Editing a nanobody against Darcynin

The target was Darcynin from Mesoterricola, or possibly one domain of it.

Target sequence: MKYMVVMTMKFSSAWLAMPREQRNRFNETRLGPILGRYQERVRLRFFDAEAFRADVSDFVLFEFEDPKDYYFLMEELRDTELFTQDWITVKDLFLGIEGGYREFEKEMQHE

Starting nanobody, numbered sequentially along the chain: QVQLQESGGGLVQPGGSLRLSCAASGTTLSNHQLGWYRQAPGKERELVASIGILDATAYAESVEGRFTISRDNVKNTLYLQMNSLKPEDTAMYYCRDRNTESWGQGTQVTVSS

In silico complex, binder last:
């Protein structure tokens, strides 16, 4: 069964004011190794949203089959400066199950 | 239809360099979770380098400092710059797009003394 988490967020002015080289270094030395460890367990997509909502700059889709993989990824991300230095603020977070109603209908059939 | 096409493999002496390319059609590679994988004869396919959201990168320990993954969103192409090549880097190299679950056909890299 496939799960999807939608996380909406806003990047802080501190992150936006940061020199590109410093952001690149963080992405390479802190964020990258974490995302690489979960490369095969959680699929991520990142979207710009600032043109559509003032209080949300971006959102991320997390797709996974095992909720433990998502949870462990989030624990590792929470230990980075993204969270410890409030470089991002999470605005909304919701979980969905892909095709949950269809799976329910299959189980209710005795075929 | 999504297609990934690798190129740039070949025969090179130890210490040499190669640049692999993976051109995509039927999808855009920007914002995607991409990787270069390799498979040597008799071994399992292994992740060599990955690039994901915010251009965050990771490398296998065996290639760190020698290989560089990058993407060009204008050309819709993923790259792997391989420097200081060793015989143990000999393998078939594949690009993968995790978001479309797509693999390329592979390009052979052979490092021989």
């Amino acid at each position: 069964m496939k799960y999807m988490v939608v996380m909406t967020m806003k990047f802080s002015s501190a992150w936006l004011a940061m020199p590109r080289e410093q952001r690149n270094r963080f992405n390479e030395t802190r964020l990258g190794p974490i995302l690489g460890r979960y490369q095969e367990r959680v699929r991520l997509r990142f979207f710009d949203a600032e043109a559509f909502r003032a209080d949300v700059s971006d959102f991320v889709l997390f797709e996974f089959e095992d909720p433990k993989d998502y949870y462990f990824l989030m624990e590792e991300l929470r230990d980075t400066e993204l969270f410890t230095q409030d470089w991002i603020t999470v605005k909304d977070l919701f979980l969905g199950i892909e095709g949950g109603y269809r799976e329910f209908e299959k189980e209710m059939q005795h075929e | 239809q999504v297609q990934l096409q690798e190129s740039g493999g070949g025969l090179v002496q130890p210490g040499g360099s190669l640049r692999l390319s993976c051109a995509a059609s039927g999808t855009t590679l920007s914002n995607h979770q991409l990787g270069w994988y390799r498979q040597a004869p008799g071994k399992e396919r292994e992740l060599v380098a990955s690039i994901g959201i915010l251009d965050a990168t990771a490398y296998a320990e065996s290639v760190e400092g020698r290989f560089t993954i990058s993407r060009d969103n204008v050309k819709n192409t993923l790259y792997l710059q391989m420097n200081s090549l060793k015989p143990e880097d000999t393998a078939m190299y594949y690009c993968r797009d995790r978001n479309t679950e797509s693999w390329g056909q592979g390009t052979q890299v052979t490092v021989s003394s």

All structures and binding outcomes described here were predicted by computation, and none was measured.

Round 1 made the edit His32Asp in the binder's CDR1, where the histidine had no consistent contact with the target. For His32Asp, predicted binding was higher, and the variant became the working design. Asp32 lay against target Arg45 and Phe46 and hydrogen-bonded to the Phe46 backbone. Nearby, binder Gln33 shifted from target Gln39 toward Arg43 and Leu44, and binder Asn99 lost its hydrogen bond to the Leu44 backbone. A small acidic side chain probably suited this strand, which offered both backbone partners and positive charge.

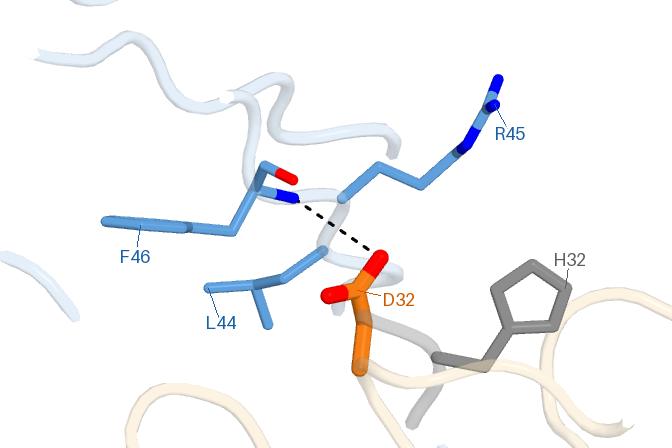
His32Asp beside target Leu44, Arg45 and Phe46, with the old side chain in gray, the new one in orange and the target's residues in blue. Here and below, any dashes link polar atoms that lie close in one sampled model; the discussion ignores those that don't recur across predictions.

Round 2 combined Ser50Lys, Ile53Leu and Leu54Pro in CDR2. Ser50 had only grazed target Gly36 and Gln39, and Ile53 had rested on Leu35 and Phe46. Leu54 had sat against target Phe11, Leu31 and Phe46, with its backbone hydrogen-bonded to Asn27. After these edits, the binder showed a large loss in predicted affinity relative to the working design, and they were dropped. No reliable bound structure emerged. Proline may have distorted a loop that covered a hydrophobic patch, but its effect could not be separated from the others.

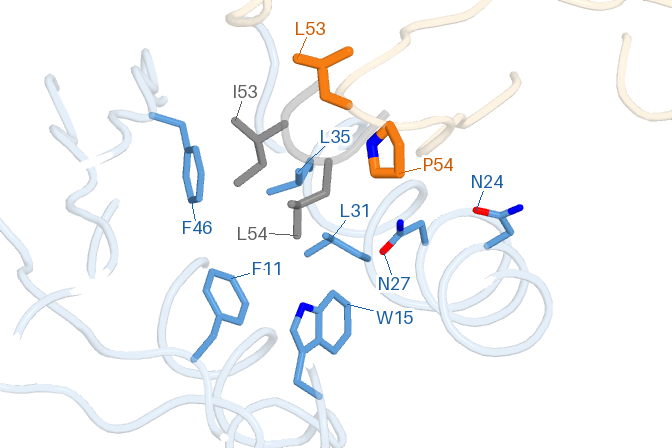
Leu54Pro and Ile53Leu overlaid on the earlier design's pose, near target Phe11, Asn27, Leu31, Leu35 and Phe46.

Round 3 tried Asp32Lys and Leu34Arg in CDR1 with Arg98Lys in CDR3. Asp32 had contacted target Arg45 and Phe46, while Leu34 had brushed Gln39. Arg98 had formed a salt bridge with target Glu40 and hydrogen bonds to the backbone of Gln39 and Glu40. Upon these edits, the complex was predicted to form far less readily, and none was kept. The variant could not be placed on the target with confidence. Added positive charge near target Arg43 and Arg45 was one possible cause, and loss of arginine's multiple hydrogen-bond donors was another.

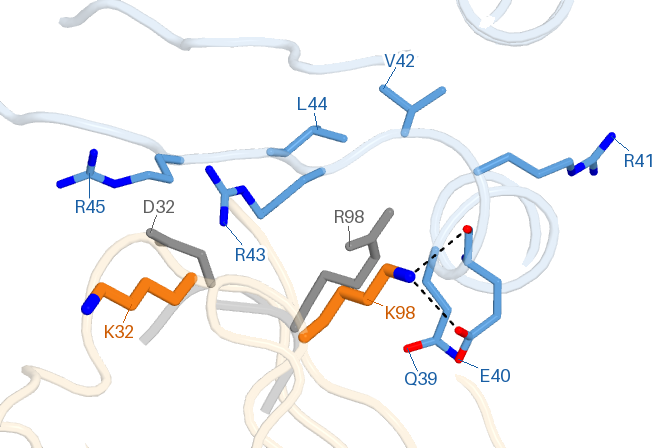
Arg98Lys and Asp32Lys along the target segment from Gln39 to Arg45.

Round 4 brought together Leu34Pro, Leu54Ile and Asn99Met, one in each CDR. Leu34 had been at the margin of target Gln39, Leu54 on Phe11, Leu31 and Phe46, and Asn99 against Arg45. For this combination, computed binding was much lower, so the working design stood. The binding pose was left uncertain. Proline could have disturbed the backbone, or isoleucine's early branch could have fitted the patch poorly, but no single edit could be blamed.

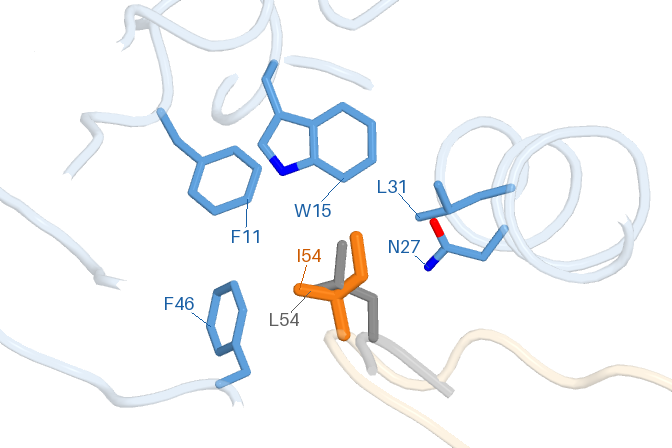
Leu54Ile with target Phe11, Trp15, Asn27, Leu31 and Phe46.

Round 5 tested Arg96Gln in CDR3, where the arginine had made a salt bridge with target Glu40. After Arg96Gln, the binder showed a steep loss in expected affinity, and the arginine was retained. Gln96 made only glancing contact with target Gln39, and binder Arg98 also lost its packing and salt bridge with Glu40. The two arginines appeared to hold this helix glutamate together, in a way that a neutral amide could not sustain.

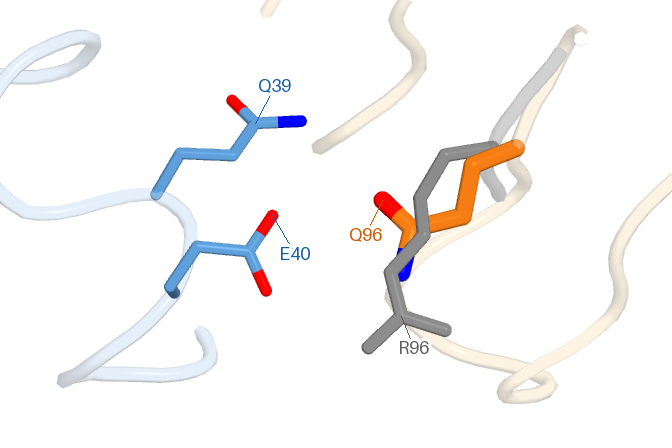
Arg96Gln near target Gln39 and Glu40.

Round 6 introduced Ala58Pro in CDR2. The alanine had lightly touched Gly32, Pro33 and Gly36 on the target helix. Upon Ala58Pro, the modelled complex formed much less readily, and the edit was discarded. No dependable pose was found. Since the alanine's contacts had been slight, the likelier cause lay in the binder itself, as proline removes a backbone NH and restricts the shapes the chain can take.

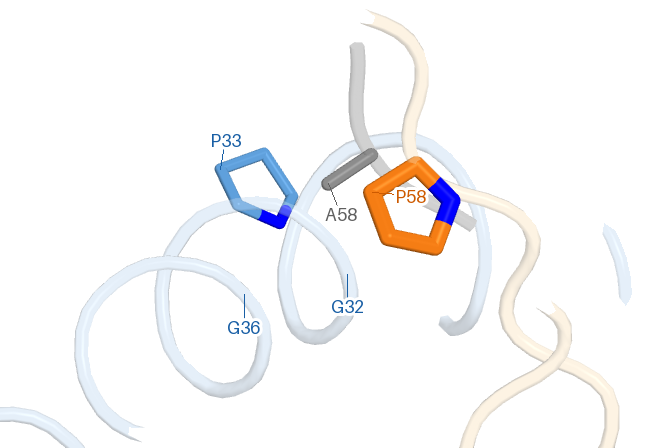
Ala58Pro opposite target Gly32, Pro33 and Gly36.

Round 7 made Arg98Asn, replacing the arginine that paired with target Glu40 and bonded to the backbone of Gln39 and Glu40. For Arg98Asn, predicted binding was lower, and the working design was unchanged. Asn98 kept the hydrogen bond to the Gln39 backbone, and binder Ser50 gained one to Gln39, but neither position 98 nor binder Arg96 now bridged to Glu40. This mirrored round 5 and suggested that each arginine helped the other stay engaged.

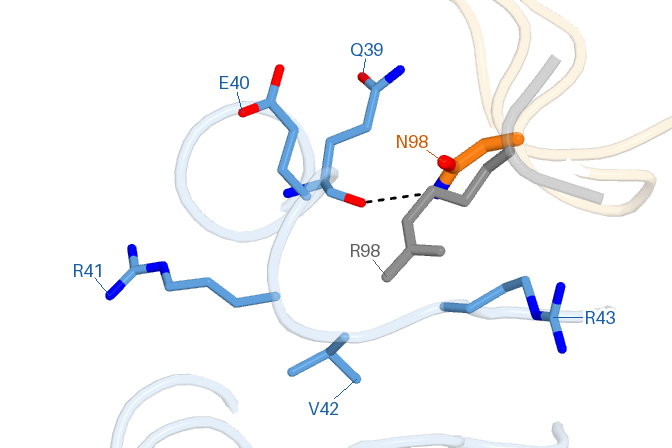
Arg98Asn beside target Gln39, Glu40, Arg41, Val42 and Arg43.

Round 8 combined Leu34Ile, Leu54Lys and Arg96Lys. Leu34 had skimmed target Gln39, Leu54 had covered Phe11, Leu31 and Phe46, and Arg96 had paired with Glu40. After these edits, the binder showed a large loss in computed affinity, and all were set aside. The prediction gave no trustworthy arrangement of the two proteins. A charge on the hydrophobic patch was plausibly costly, although the other edits may have contributed as well.

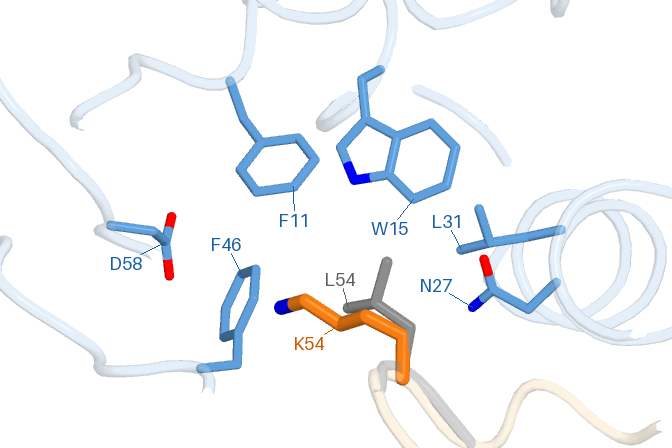
Leu54Lys among target Phe11, Trp15, Asn27, Leu31, Phe46 and Asp58.

Round 9 tried Leu54Thr alone. The leucine had nestled against target Phe11, Leu31 and Phe46 while its backbone bonded to Asn27. Upon Leu54Thr, the complex was predicted to form far less readily, and leucine stayed. Again there was no convincing pose, but here the loss traced to one position. Threonine was probably too short and too polar to cover those nonpolar side chains.

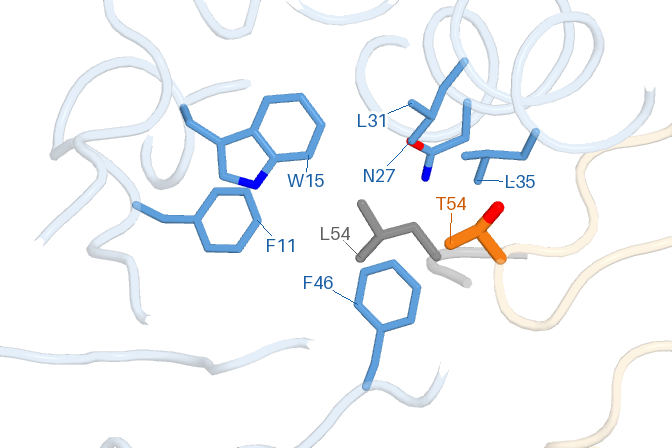
Leu54Thr with target Phe11, Trp15, Asn27, Leu31, Leu35 and Phe46.

Round 10 isolated Leu34Ile, at a residue that had only just reached target Gln39. For Leu34Ile, expected binding was lower, and the edit was not adopted. Ile34 had no lasting target contact. Binder Gln33 lost its hold on target Leu44 and binder Arg98 lost its salt bridge to Glu40, though Ser50 gained a hydrogen bond to Gln39. Leu34 seemed to matter indirectly, perhaps by positioning its neighbours.

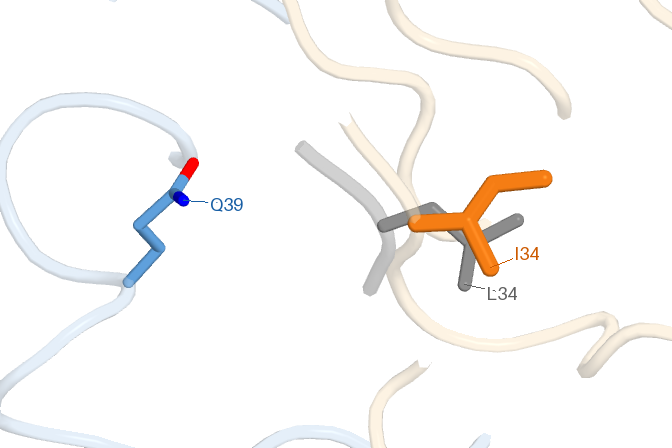
Leu34Ile near target Gln39.

Round 11 made Asn99Gln in CDR3, where the asparagine had leaned on target Arg45. After Asn99Gln, the binder showed a gain in predicted affinity, and this variant became the working design. The Arg45 contact gave way to a hydrogen bond from the backbone of Gln99 to target Arg43. Because the new bond used the main chain, the longer side chain may have helped by letting the loop settle differently against the target strand.

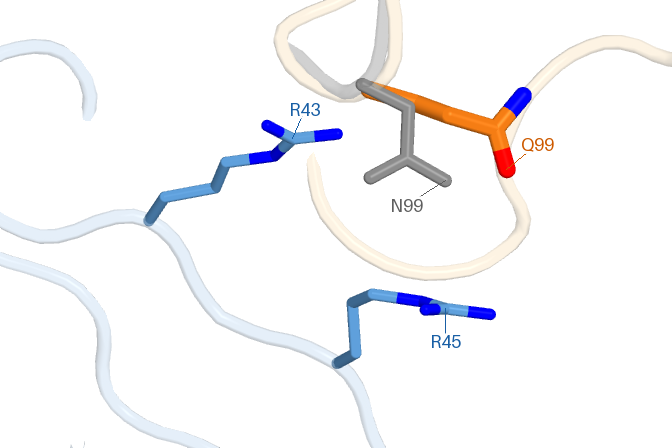
Asn99Gln beside target Arg43 and Arg45.

Round 12 placed Gly52Leu in CDR2, where the glycine had made no persistent contact. Upon Gly52Leu, the modelled complex formed more readily, and the edit joined the working design. Leu52 packed against Leu35 and Gln39 on the target helix. Binder Leu47 and Ser50 also engaged Gln39 and binder Ile53 reached Arg45, while binder Gln33 gave up contacts with Val42, Arg43 and Leu44. The leucine probably filled space that glycine had left empty, extending the nonpolar surface formed by Ile53 and Leu54.

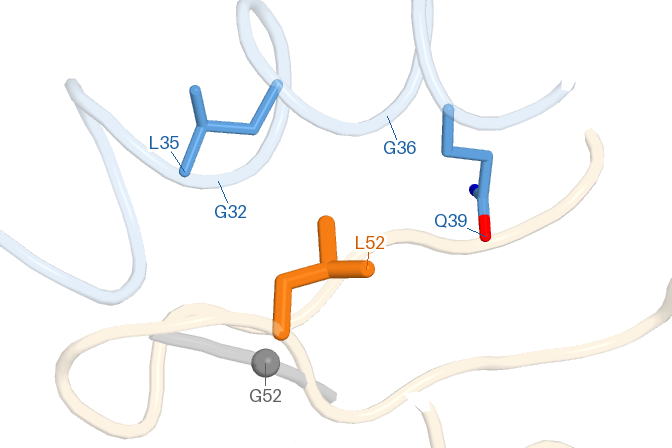
Gly52Leu facing target Gly32, Leu35, Gly36 and Gln39.

Round 13 tested Leu54Met. In the working design, Leu54 lay on target Leu31 and Phe46 and kept its backbone bond to Asn27. For Leu54Met, predicted binding held about steady, and the working design kept its leucine. Met54 preserved those contacts and also packed against target Phe11, Trp15 and Asn27. A flexible hydrophobic chain apparently suited the patch where threonine had not, yet touching more residues brought no clear advantage.

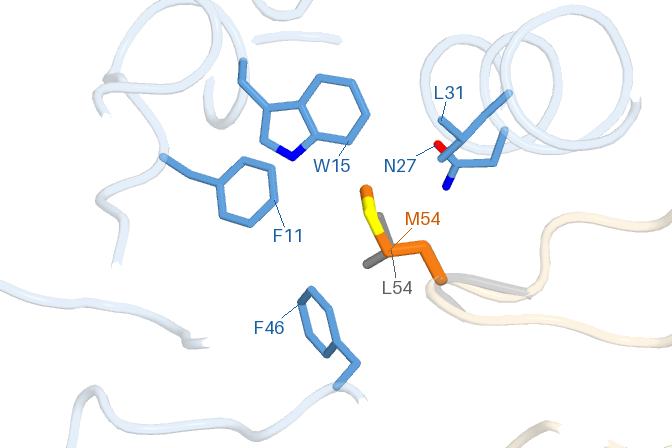
Leu54Met among target Phe11, Trp15, Asn27, Leu31 and Phe46.

Round 14 made Asp32Leu. By this stage the aspartate was only brushing target Leu44. After Asp32Leu, the binder showed a loss in computed affinity, and aspartate remained. Leu32 found no regular partner on the target. So small a change in contacts did not explain the result, though leucine would have lacked any attraction to the nearby target arginines.

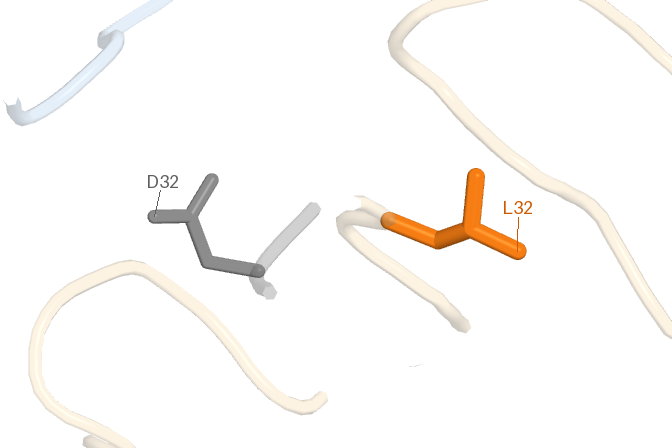
Asp32Leu, with the old binder overlaid on the new pose and no target residue close enough to be drawn.

Round 15 combined Ser30Asn in CDR1 with Asp55His and Ala58Tyr in CDR2. Ser30 had made no stable contact, Asp55 had grazed target Glu28, and Ala58 had been just within reach of Gly32, Gly36 and Gln39. Upon these edits, the complex was predicted to form more readily, and all three entered the working design. Tyr58 packed against target Gly36, while Asn30 stayed uninvolved and His55 still only grazed Glu28. Binder Asp32 and Gln33 gained hydrogen bonds to the backbone of target Phe46 and Gln39 respectively, and Arg98 lost its bond to the Gln39 backbone. The ring may have used the open helix surface at a glycine, and removing an acid near Glu28 may have eased repulsion, but neither edit was tested alone.

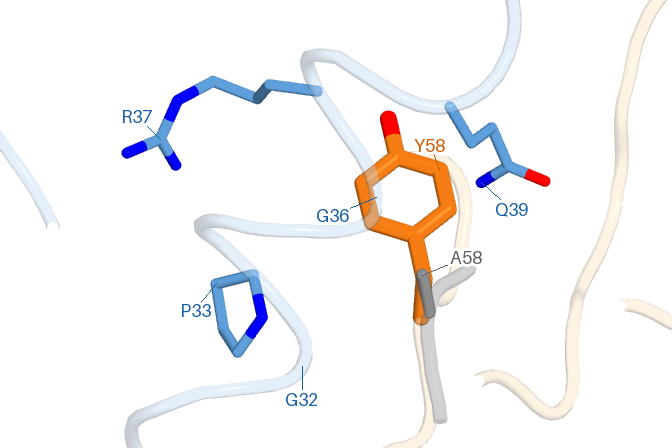
Ala58Tyr against target Gly32, Pro33, Gly36, Arg37 and Gln39.

Round 16 tried Arg98Phe. The arginine had bridged to target Glu40 and rested against Arg43, close to its like charge. For Arg98Phe, modelled binding was lower, and the edit was rejected. Phe98 was left with a hydrogen bond from its backbone to Arg43. Any relief from repulsion seemed to be outweighed by losing the salt bridge, consistent with the asparagine result.

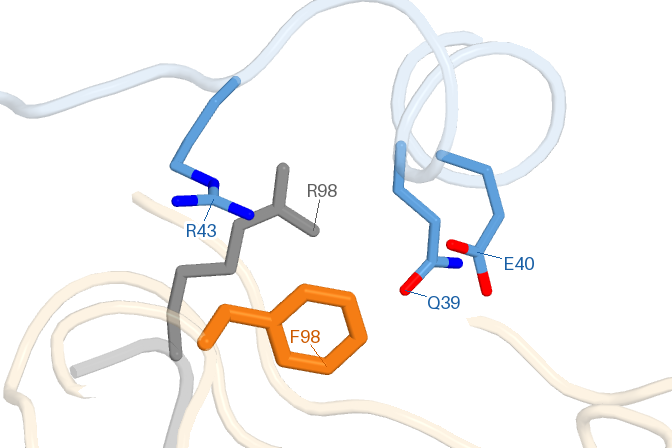
Arg98Phe near target Gln39, Glu40 and Arg43.

Round 17 introduced Thr57Tyr in CDR2, where the threonine had made faint contact with target Asn27, Glu28, Gly32 and Pro33. After Thr57Tyr, the binder showed a large loss in predicted affinity, and threonine was kept. Tyr57 packed against Glu28, which did not account for the drop. The bulky ring may have hindered the loop's fit along the helix.

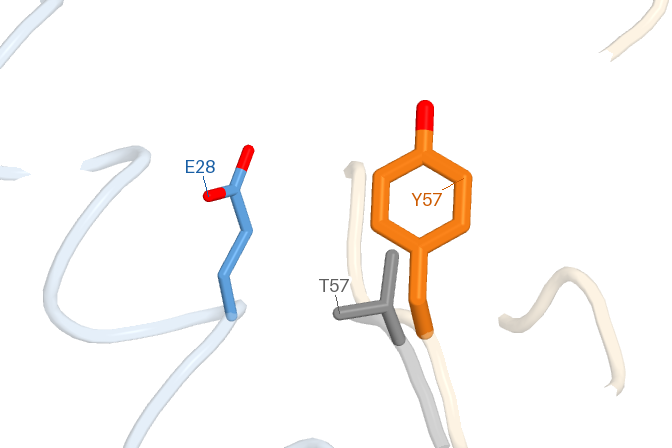
Thr57Tyr beside target Glu28.

Round 18 made Gln33Ser in CDR1. The glutamine had hydrogen-bonded to both the side chain and the backbone of target Gln39. Upon Gln33Ser, the complex was expected to form less readily, and the working design stood. Ser33 merely brushed target Leu44, although binder Arg98 picked up hydrogen bonds with the Gln39 backbone and Arg43. Serine was probably too short to replace the amide's bonds.

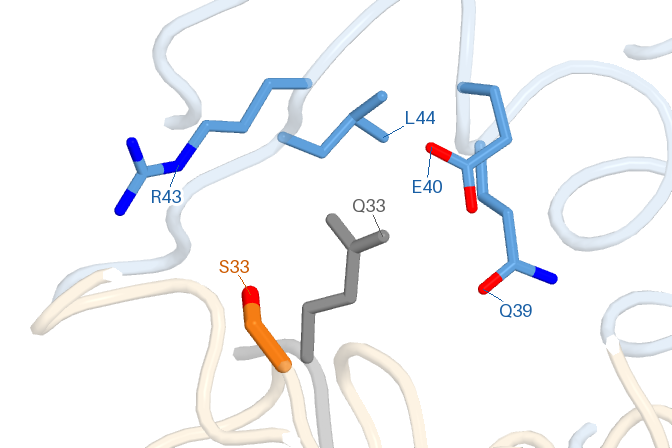
Gln33Ser with target Gln39, Glu40, Arg43 and Leu44.

The best design overall was the one from round 15, carrying Ser30Asn, His32Asp, Gly52Leu, Asp55His, Ala58Tyr and Asn99Gln. It was predicted to bind far better than the starting nanobody, and its interface was modelled with confidence.

Final sequence: QVQLQESGGGLVQPGGSLRLSCAASGTTLNNDQLGWYRQAPGKERELVASILILHATYYAESVEGRFTISRDNVKNTLYLQMNSLKPEDTAMYYCRDRQTESWGQGTQVTVSS

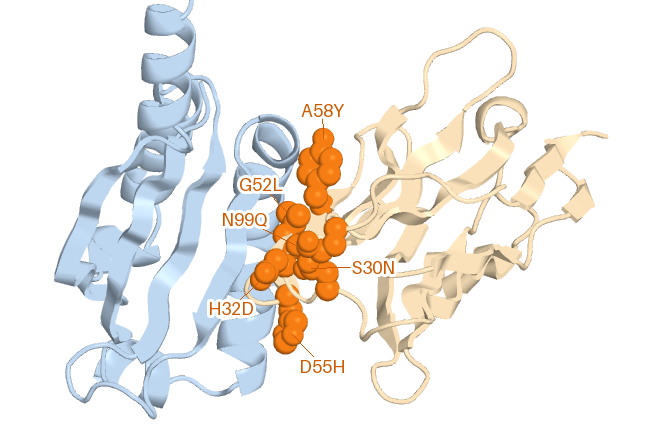
The whole final complex, with the target in pale blue, the binder in pale orange and the side chains that differ from the start as orange spheres.

The predictions favored a hydrophobic CDR2 over the patch where the target's helix and strands met. Binder Leu52 covered target Leu35 and Gln39, Ile53 lay on Leu35, Leu44, Arg45 and Phe46, and Leu54 on Phe11 and Phe46, with Ala56 against Leu31. Position 54 needed a sizeable nonpolar side chain, either leucine or methionine among those tried. Tyr58 fitted over target Gly36, though its own contribution was not isolated.

Around that patch, the predictions favored matched polar partners. Target Glu40 called for arginines at binder positions 96 and 98, supported by a hydrogen bond from framework Tyr37. Target Gln39 suited the long amide of binder Gln33, alongside Ser50 and Leu47. An aspartate at binder position 32 formed a salt bridge with target Arg45 and bonded to the Phe46 backbone. Glutamine was preferred to asparagine at binder position 99, although it had no steady contact in the final model.

The changes to avoid, by these predictions, were neutral replacements for either arginine, a small polar residue at 54, a shortened side chain at 33 and leucine at 32. Isoleucine at 34, tyrosine at 57 and proline at 58 were also disfavored, even though the residues they replaced had made little contact with the target.